# An antibody Fv against Pantoea DNA polymerase V

The target was DNA polymerase V from Pantoea, possibly just one domain of it.

Target sequence: MLRECEKEVAFRNAIRRDAKGRCTVMTVDFVQELAKLNWHFTLKEANRWVEIYICTFRDVSTKEGEERTFQVFSPSGSV

Starting Fv, with each chain numbered sequentially: VH: EVQLVQSGAEVKKPGESLKISCKASGYNLTGILIGWVRQMPGKGLEWMGIINLDYSYTRYSPSFQGQVTISADKSISTAYLQWSSLKASDTAMYYCARSSKREEDTEYWGQGTLVTVSS VL: DIQMTQSPSSLSASVGDRVTITCQASQDGLGTYNWYQQKPGKAPKLLIYDADELQTGVPSRFSGSGSGTDFTLTISSLQPEDIATYYCQQVTVFPTATFGQGTKVEIK

The two are predicted to dock like this:
């Protein structure tokens, strides 16, 4: 299995659904899931990974800092 | 307002190479994503893949992985779709479309590029 | 790979009719679902995103619903300008996208 597949598995395992069923990931949860797979990311490294590779999620955080919240938002076929 | 302008129609023979383009212009092009969609004559829409212009990160549909190359030149806000050796079955309309991670998505589509590969 | 199956493949209805198109995904890709309209010779146009959100400028007679792997586009009162082919789409979390095969809508 490719190393990027393990990070995608961790991201999938960190997904929670909000009250409207929208997929949401908190970076603290993603770091914890990565650690379960022996990937030891800082919050900064995890946030950067999401920004680069998870094109369908946007940052919806309400507070400043590295503990981010990302939520699915990509409605079009161009993704 | 964002616009996507695609290169003109192409008439090619099997075995020839081809590179078609999709140029984005307009306000706030940071963070844009360009996807490619194929539509064969009389057929439905097929998603081919996407490129993130900021990072040159590309992801392909499994059906198109290894069949085409998606690339970009960020300095001119242009994405490309490329074949090394065209087949008659590549005859289709090719659309590019844009979205962004940074705001409520406003979908923009190019006008389409008709590619005809005569057998 | 995720497969998207639309029903029906085509339909013919009268002006004013309620039209329902369904879409079933073979897997939940943990992303979002969209609906597109395409008229002949034109690029597709986004109607519904995130399963049930109406895109700006789209008439309110269009609506979307569903969850999991089963999704529906409804046109509450079909109009002559709604003659088109309609496509559902799933966009997965990593991202890949898949279109349904399309539903051609005609007026009787």
């Amino acid at each position: 299995m490719l190393r990027e597949c393990e990070k995608e598995v961790a991201f999938r395992n960190a997904i929670r659904r909000d009250a409207k069923g929208r997929c949401t990931v908190m970076t603290v949860d993603f770091v914890q899931e990565l650690a379960k797979l022996n990937w030891h990311f800082t919050l900064k490294e995890a946030n950067r990974w999401v920004e680069i590779y998870i094109c369908t999620f946007r940052d919806v955080s309400t507070k400043e800092g590295e503990e981010r919240t990302f939520q699915v938002f990509s409605p079009s076929g161009s993704v | 307002e964002v616009q996507l302008v695609q290169s003109g129609a192409e008439v090619k023979k099997p075995g020839e190479s081809l590179k078609i383009s999709c140029k984005a212009s307009g306000y706030n092009l940071t963070g844009i994503l360009i996807g490619w969609v194929r539509q064969m004559p009389g057929k439905g829409l097929e998603w081919m893949g996407i490129i993130n212009l900021d990072y040159s990160y590309t992801r392909y549909s499994p059906s198109f992985q290894g069949q085409v190359t998606i690339s970009a030149d960020k300095s001119i806000s242009t994405a490309y779709l490329q074949w090394s050796s065209l087949k008659a079955s590549d005859t289709a309309m090719y659309y590019c479309a844009r979205s962004s991670k940074r705001e409520e998505d406003t979908e923009y589509w190019g006008q389409g590029t008709l590619v005809t590969v005569s057998s | 790979d995720i497969q998207m199956t639309q029903s029906p493949s085509s339909l013919s209805a009268s002006v004013g009719d309620r039209v329902t198109i369904t879409c079933q995904a073979s897997q939940d890709g943990l992303g979002t679902y969209n609906w597109y309209q395409q008229k002949p010779g034109k690029a597709p146009k986004l109607l519904i995103y995130d399963a049930d959100e109406l895109q700006t400028g789209v008439p309110s007679r269009f609506s979307g619903s569903g969850s999991g792997t089963d999704f529906t586009l409804t046109i509450s009162s079909l109009q002559p300008e709604d003659i088109a082919t309609y496509y559902c789409q799933q966009v997965t979390v990593f991202p890949t996208a898949t279109f349904g095969q399309g539903t051609k809508v005609e007026i009787k």

All structures and binding outcomes here were computational predictions, and none was measured.

## CDR-L2 and the CDR3 loops

The first design carried light-chain E53D, shortening a CDR-L2 glutamate that formed salt bridges with target Lys20 and Arg22. With E53D applied, predicted binding was maintained, and the starting Fv remained the incumbent. The aspartate kept the charge but lost steady contact, suggesting that these salt bridges contributed little.

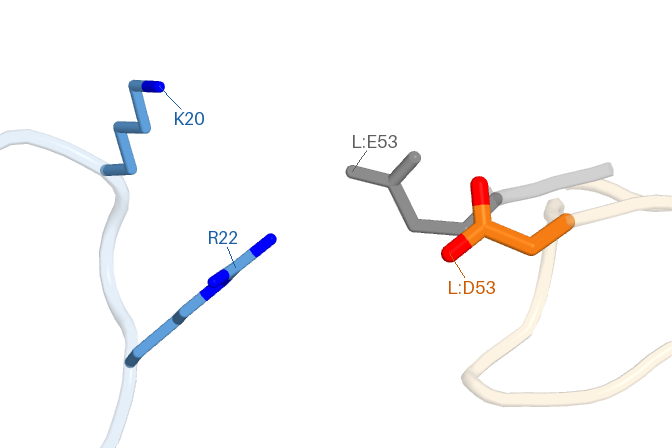
Light-chain E53D with target Lys20 and Arg22, showing the old side chain in gray, the new one in orange and target residues in blue. Dashes in these pictures mark polar contacts in a single prediction; the description keeps to bonds found in a majority of the models.

Heavy-chain K101E reversed a charge in CDR-H3. The lysine had paired with target Glu51, hydrogen-bonded to the backbone of Glu51 and Ile54, and rested against Cys55. This design was predicted to bind about as well as the incumbent and was not kept. The glutamate made no lasting contact, so the lysine's interactions seemed dispensable in the starting Fv.

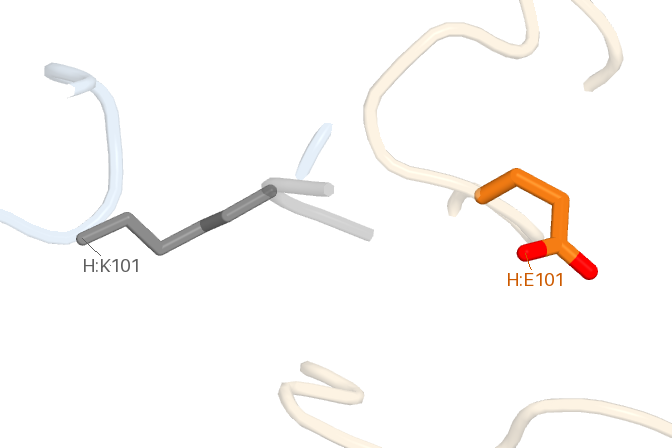
Heavy-chain K101E, with the old binder overlaid on the new pose and no target residue near enough to draw.

Light-chain F94M replaced a CDR-L3 phenylalanine lying against target Glu8, Phe11, Arg12 and Ile54. The mutation appeared beneficial to predicted binding and gave a new incumbent. Yet methionine only grazed target Glu8, Arg12 and Tyr53, and light-chain Val93 lost its backbone hydrogen bond to target Thr56. The contacts did not explain the gain, though a flexible side chain may have fitted more easily than a rigid ring.

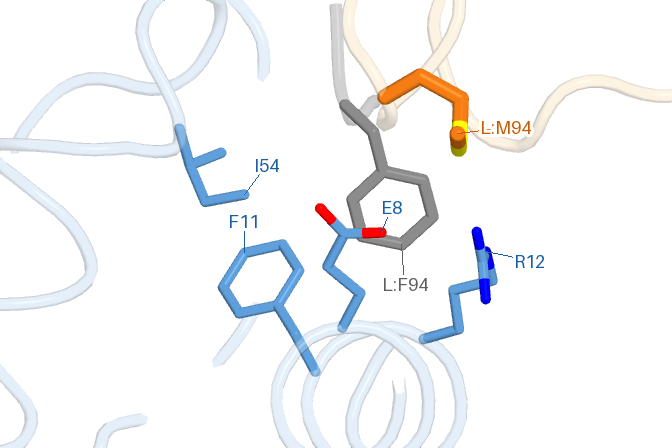
Light-chain F94M with target Glu8, Phe11, Arg12 and Ile54.

## Around target Ser78

Heavy-chain G35D added an acidic side chain to CDR-H1, where glycine had just brushed target Ser78. With G35D applied, predicted binding fell sharply, and the design was dropped. No reliable pose emerged, so there were no contacts to interpret. One possibility was that the site had no room for the side chain.

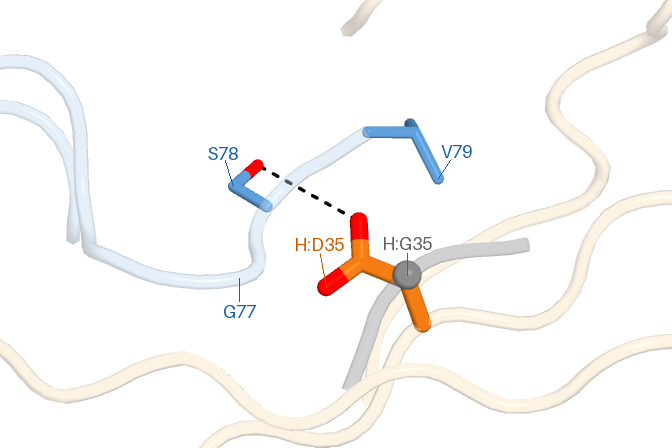
Heavy-chain G35D with target Gly77, Ser78 and Val79.

Heavy-chain A97G removed a methyl group at the base of CDR-H3, also in slight contact with target Ser78. The design was expected to bind much like the incumbent, which stayed. Glycine kept the slight contact, although heavy-chain Ser99 lost a backbone hydrogen bond to target Ser78. The methyl group apparently mattered little.

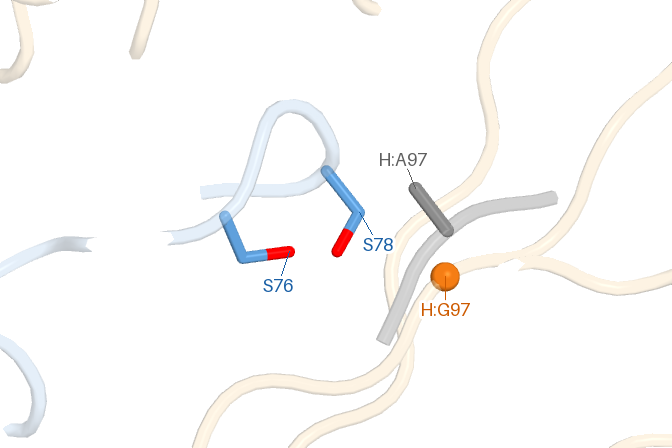
Heavy-chain A97G with target Ser76 and Ser78.

## Facing target Glu51 to Cys55

Light-chain P95N replaced a CDR-L3 proline nestled against target Cys55 and Val79. The mutation appeared highly beneficial to predicted binding and joined F94M in the incumbent. Asparagine stayed against target Cys55 and hydrogen-bonded to the backbone of Tyr53 and Cys55. Proline has no hydrogen-bond donor, so satisfying the target's backbone probably helped. Other contacts also shifted, with heavy-chain Tyr55 gaining a hydrogen bond to target Glu51.

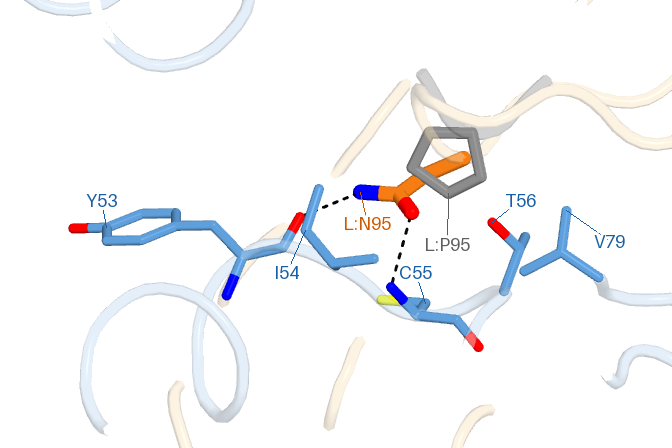
Light-chain P95N with target Tyr53, Ile54, Cys55, Thr56 and Val79.

Heavy-chain Y55K exchanged that CDR-H2 tyrosine, which also lay against target Glu51 and Ile52, for lysine. With Y55K applied, predicted binding was greatly reduced, and the design was set aside. Lysine made no stable contact, despite having the opposite charge to target Glu51. The tyrosine's combination of a broad ring and a hydroxyl was probably what suited this helical patch.

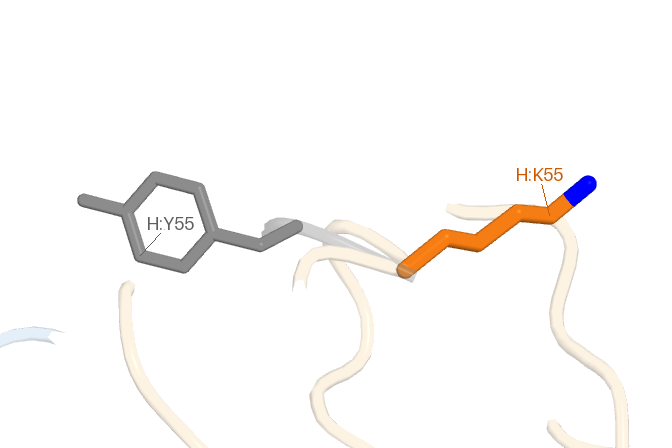
Heavy-chain Y55K, with the old binder overlaid on the new pose and no target residue close enough to show.

## CDR-L1 and CDR-H3

Light-chain D28P altered a CDR-L1 aspartate that formed a salt bridge with target Arg17. This design was predicted to bind far more loosely than the incumbent and was discarded. Proline did not engage the target, and distant contacts changed too. Either the lost charge pair or a constrained loop backbone could have been responsible, and this mutation could not separate them.

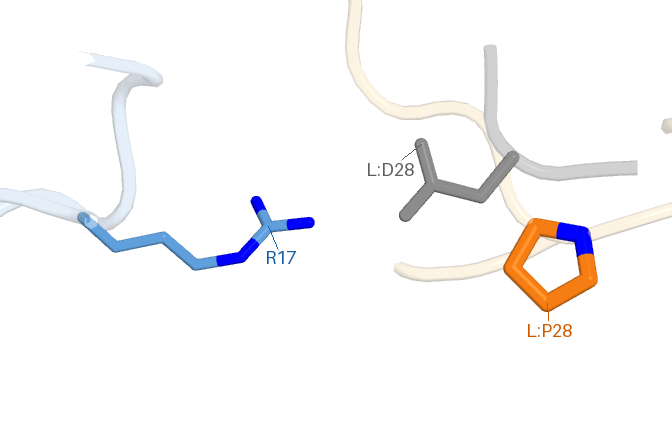
Light-chain D28P with target Arg17.

Heavy-chain E104K reversed the charge of a CDR-H3 glutamate that had no consistent target contact. The mutation appeared detrimental to predicted binding and was not retained. The lysine came within grazing distance of target Arg58, so repulsion between like charges was a plausible cause. Heavy-chain Trp47, Arg98 and Ser99 also lost hydrogen bonds to target Ser76 or Ser78.

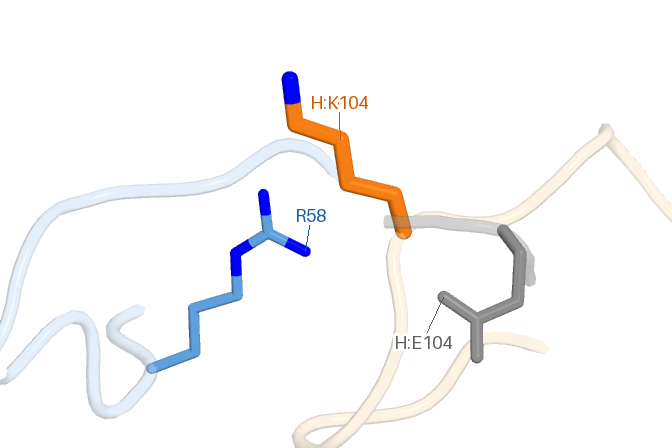
Heavy-chain E104K with target Arg58, the old binder overlaid on the new pose.

## Along the target's tail, Ser76 to Val79

Light-chain Q89Y put a ring at the base of CDR-L3, where glutamine had hydrogen-bonded to the backbone of target Gly77. With Q89Y applied, predicted binding dropped steeply, and the incumbent stood. Tyrosine found no steady partner, the pose moved, and heavy-chain Ile50, Ala97 and Ser99 lost contacts with the tail. The ring probably crowded the space where the tail lay between the antibody's chains.

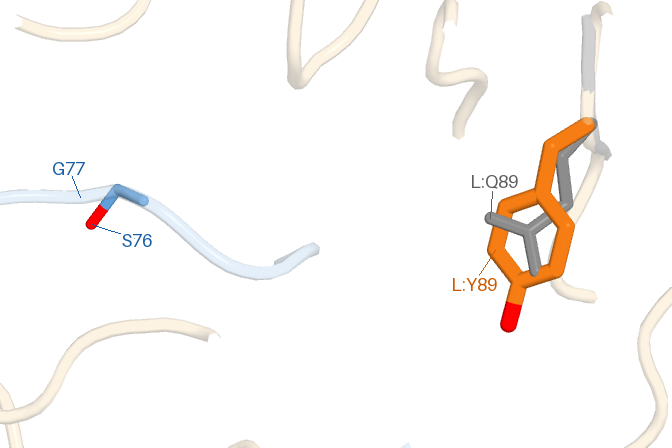
Light-chain Q89Y with target Ser76 and Gly77.

Heavy-chain G35N placed a neutral amide at the glycine bordering target Ser78. The design was predicted to bind much more loosely and was rejected. Asparagine made no lasting contact, the pose shifted, and heavy-chain Trp47 lost its hold on target Ser78 and Val79. Since aspartate had also fared badly, size seemed a likelier cause than charge.

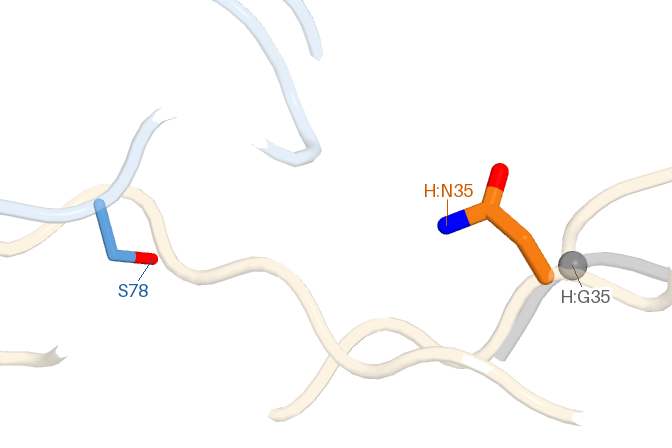
Heavy-chain G35N with target Ser78.

Heavy-chain R98Y changed a CDR-H3 arginine whose backbone hydrogen-bonded to target Ser76. The mutation appeared to harm predicted binding, leaving the incumbent in place. That bond survived, so the position's own contacts did not explain the decline. Heavy-chain Ser99 lost hydrogen bonds to target Ser78 and Val79, hinting that arginine had helped shape the loop.

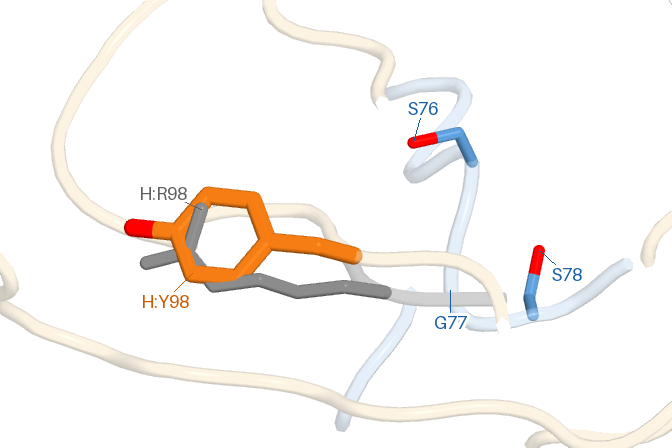
Heavy-chain R98Y with target Ser76, Gly77 and Ser78.

## CDR-H3 and CDR-H1

Heavy-chain K101Q neutralized the lysine, which in this incumbent hydrogen-bonded to the backbone of target Ile54 and touched Cys55. With K101Q applied, predicted binding was reduced, and lysine was retained. Glutamine kept those interactions, while heavy-chain Ile50 and Ala97 lost contacts with the tail. Charge alone was a poor explanation, because K101E had made little difference in the starting Fv. The position's effect may have depended on the mutations adopted since.

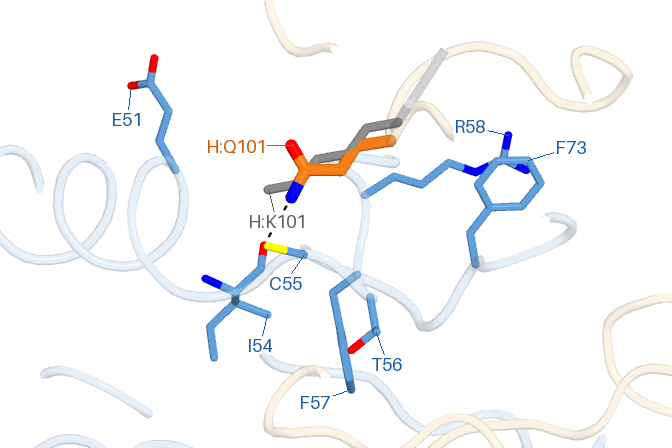
Heavy-chain K101Q with target Glu51, Ile54, Cys55, Thr56, Phe57, Arg58 and Phe73.

Heavy-chain G35F introduced a large hydrophobic ring at the glycine beside target Ser78. The design was expected to bind far more weakly than the incumbent and was not carried forward. Phenylalanine made no stable contact, and heavy-chain Trp47, Ile50 and Ala97 lost interactions with the tail. Acidic, amide and aromatic replacements had all done poorly, suggesting that the tail needed the space glycine left open.

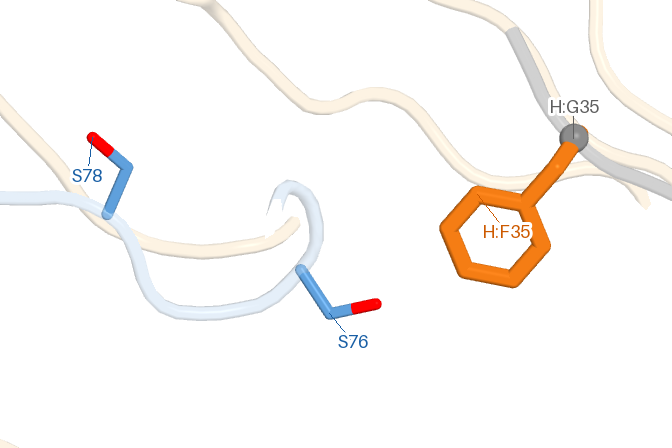
Heavy-chain G35F with target Ser76 and Ser78.

Heavy-chain L33I moved the branch point of a CDR-H1 side chain resting on target Cys55. The mutation appeared beneficial to predicted binding, and this design became the incumbent. Isoleucine kept the contact, and the backbones of heavy-chain Ile33 and Gly35 gained hydrogen bonds to target Ser78, while heavy-chain Ser99 lost its bond there. Branching near the backbone favors an extended conformation, which may have positioned this segment better against the tail.

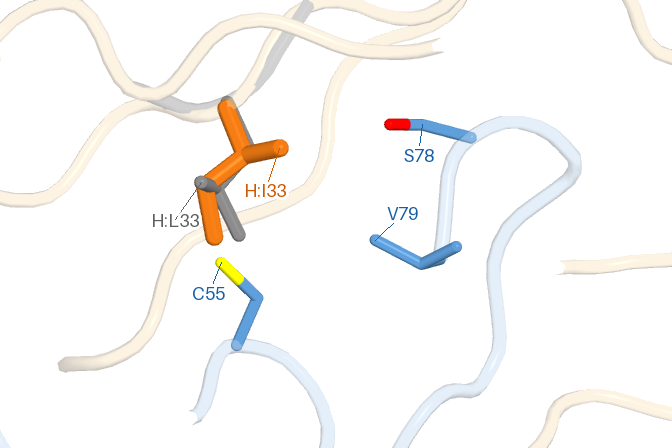
Heavy-chain L33I with target Cys55, Ser78 and Val79.

## The whole interface

The best design combined light-chain F94M/P95N with heavy-chain L33I. It had a confidently modelled interface and was predicted to bind far better than the starting Fv.

Final sequence: VH: EVQLVQSGAEVKKPGESLKISCKASGYNLTGIIIGWVRQMPGKGLEWMGIINLDYSYTRYSPSFQGQVTISADKSISTAYLQWSSLKASDTAMYYCARSSKREEDTEYWGQGTLVTVSS VL: DIQMTQSPSSLSASVGDRVTITCQASQDGLGTYNWYQQKPGKAPKLLIYDADELQTGVPSRFSGSGSGTDFTLTISSLQPEDIATYYCQQVTVMNTATFGQGTKVEIK

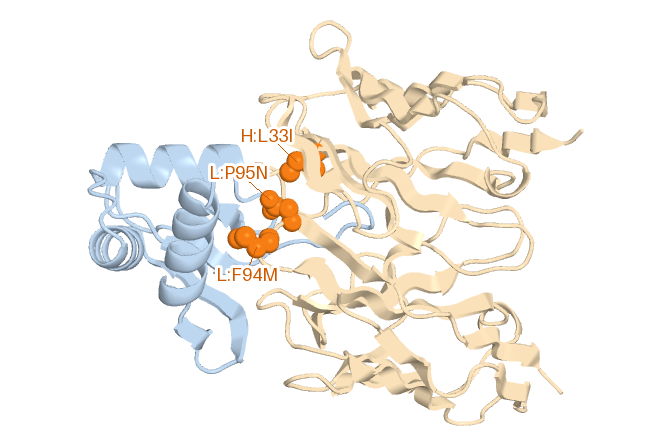
The final complex, with the target in pale blue, the binder in pale orange and side chains that differ from the start as orange spheres.

The predictions favored a binder that left room for target Ser76 to Val79 and met their backbone with hydrogen bonds. That meant glycine at heavy-chain 35 and glutamine at light-chain 89, supported in the model by heavy-chain Trp47 and Ile50 and light-chain Tyr36. Along target Glu51 to Cys55, they favored a hydrogen-bonding amide at light-chain 95, tyrosine at heavy-chain 55 and a beta-branched hydrophobic residue at heavy-chain 33. Flexible methionine was preferred to phenylalanine at light-chain 94.

They also favored keeping light-chain Asp28 opposite target Arg17, along with heavy-chain Arg98 and, less clearly, Lys101. Light-chain 53 and heavy-chain 97 tolerated the smaller residues tried. The changes to avoid, by these predictions, were added bulk beside the target's tail, proline at light-chain 28, lysine in place of heavy-chain Tyr55, and positive charge at heavy-chain 104 near target Arg58.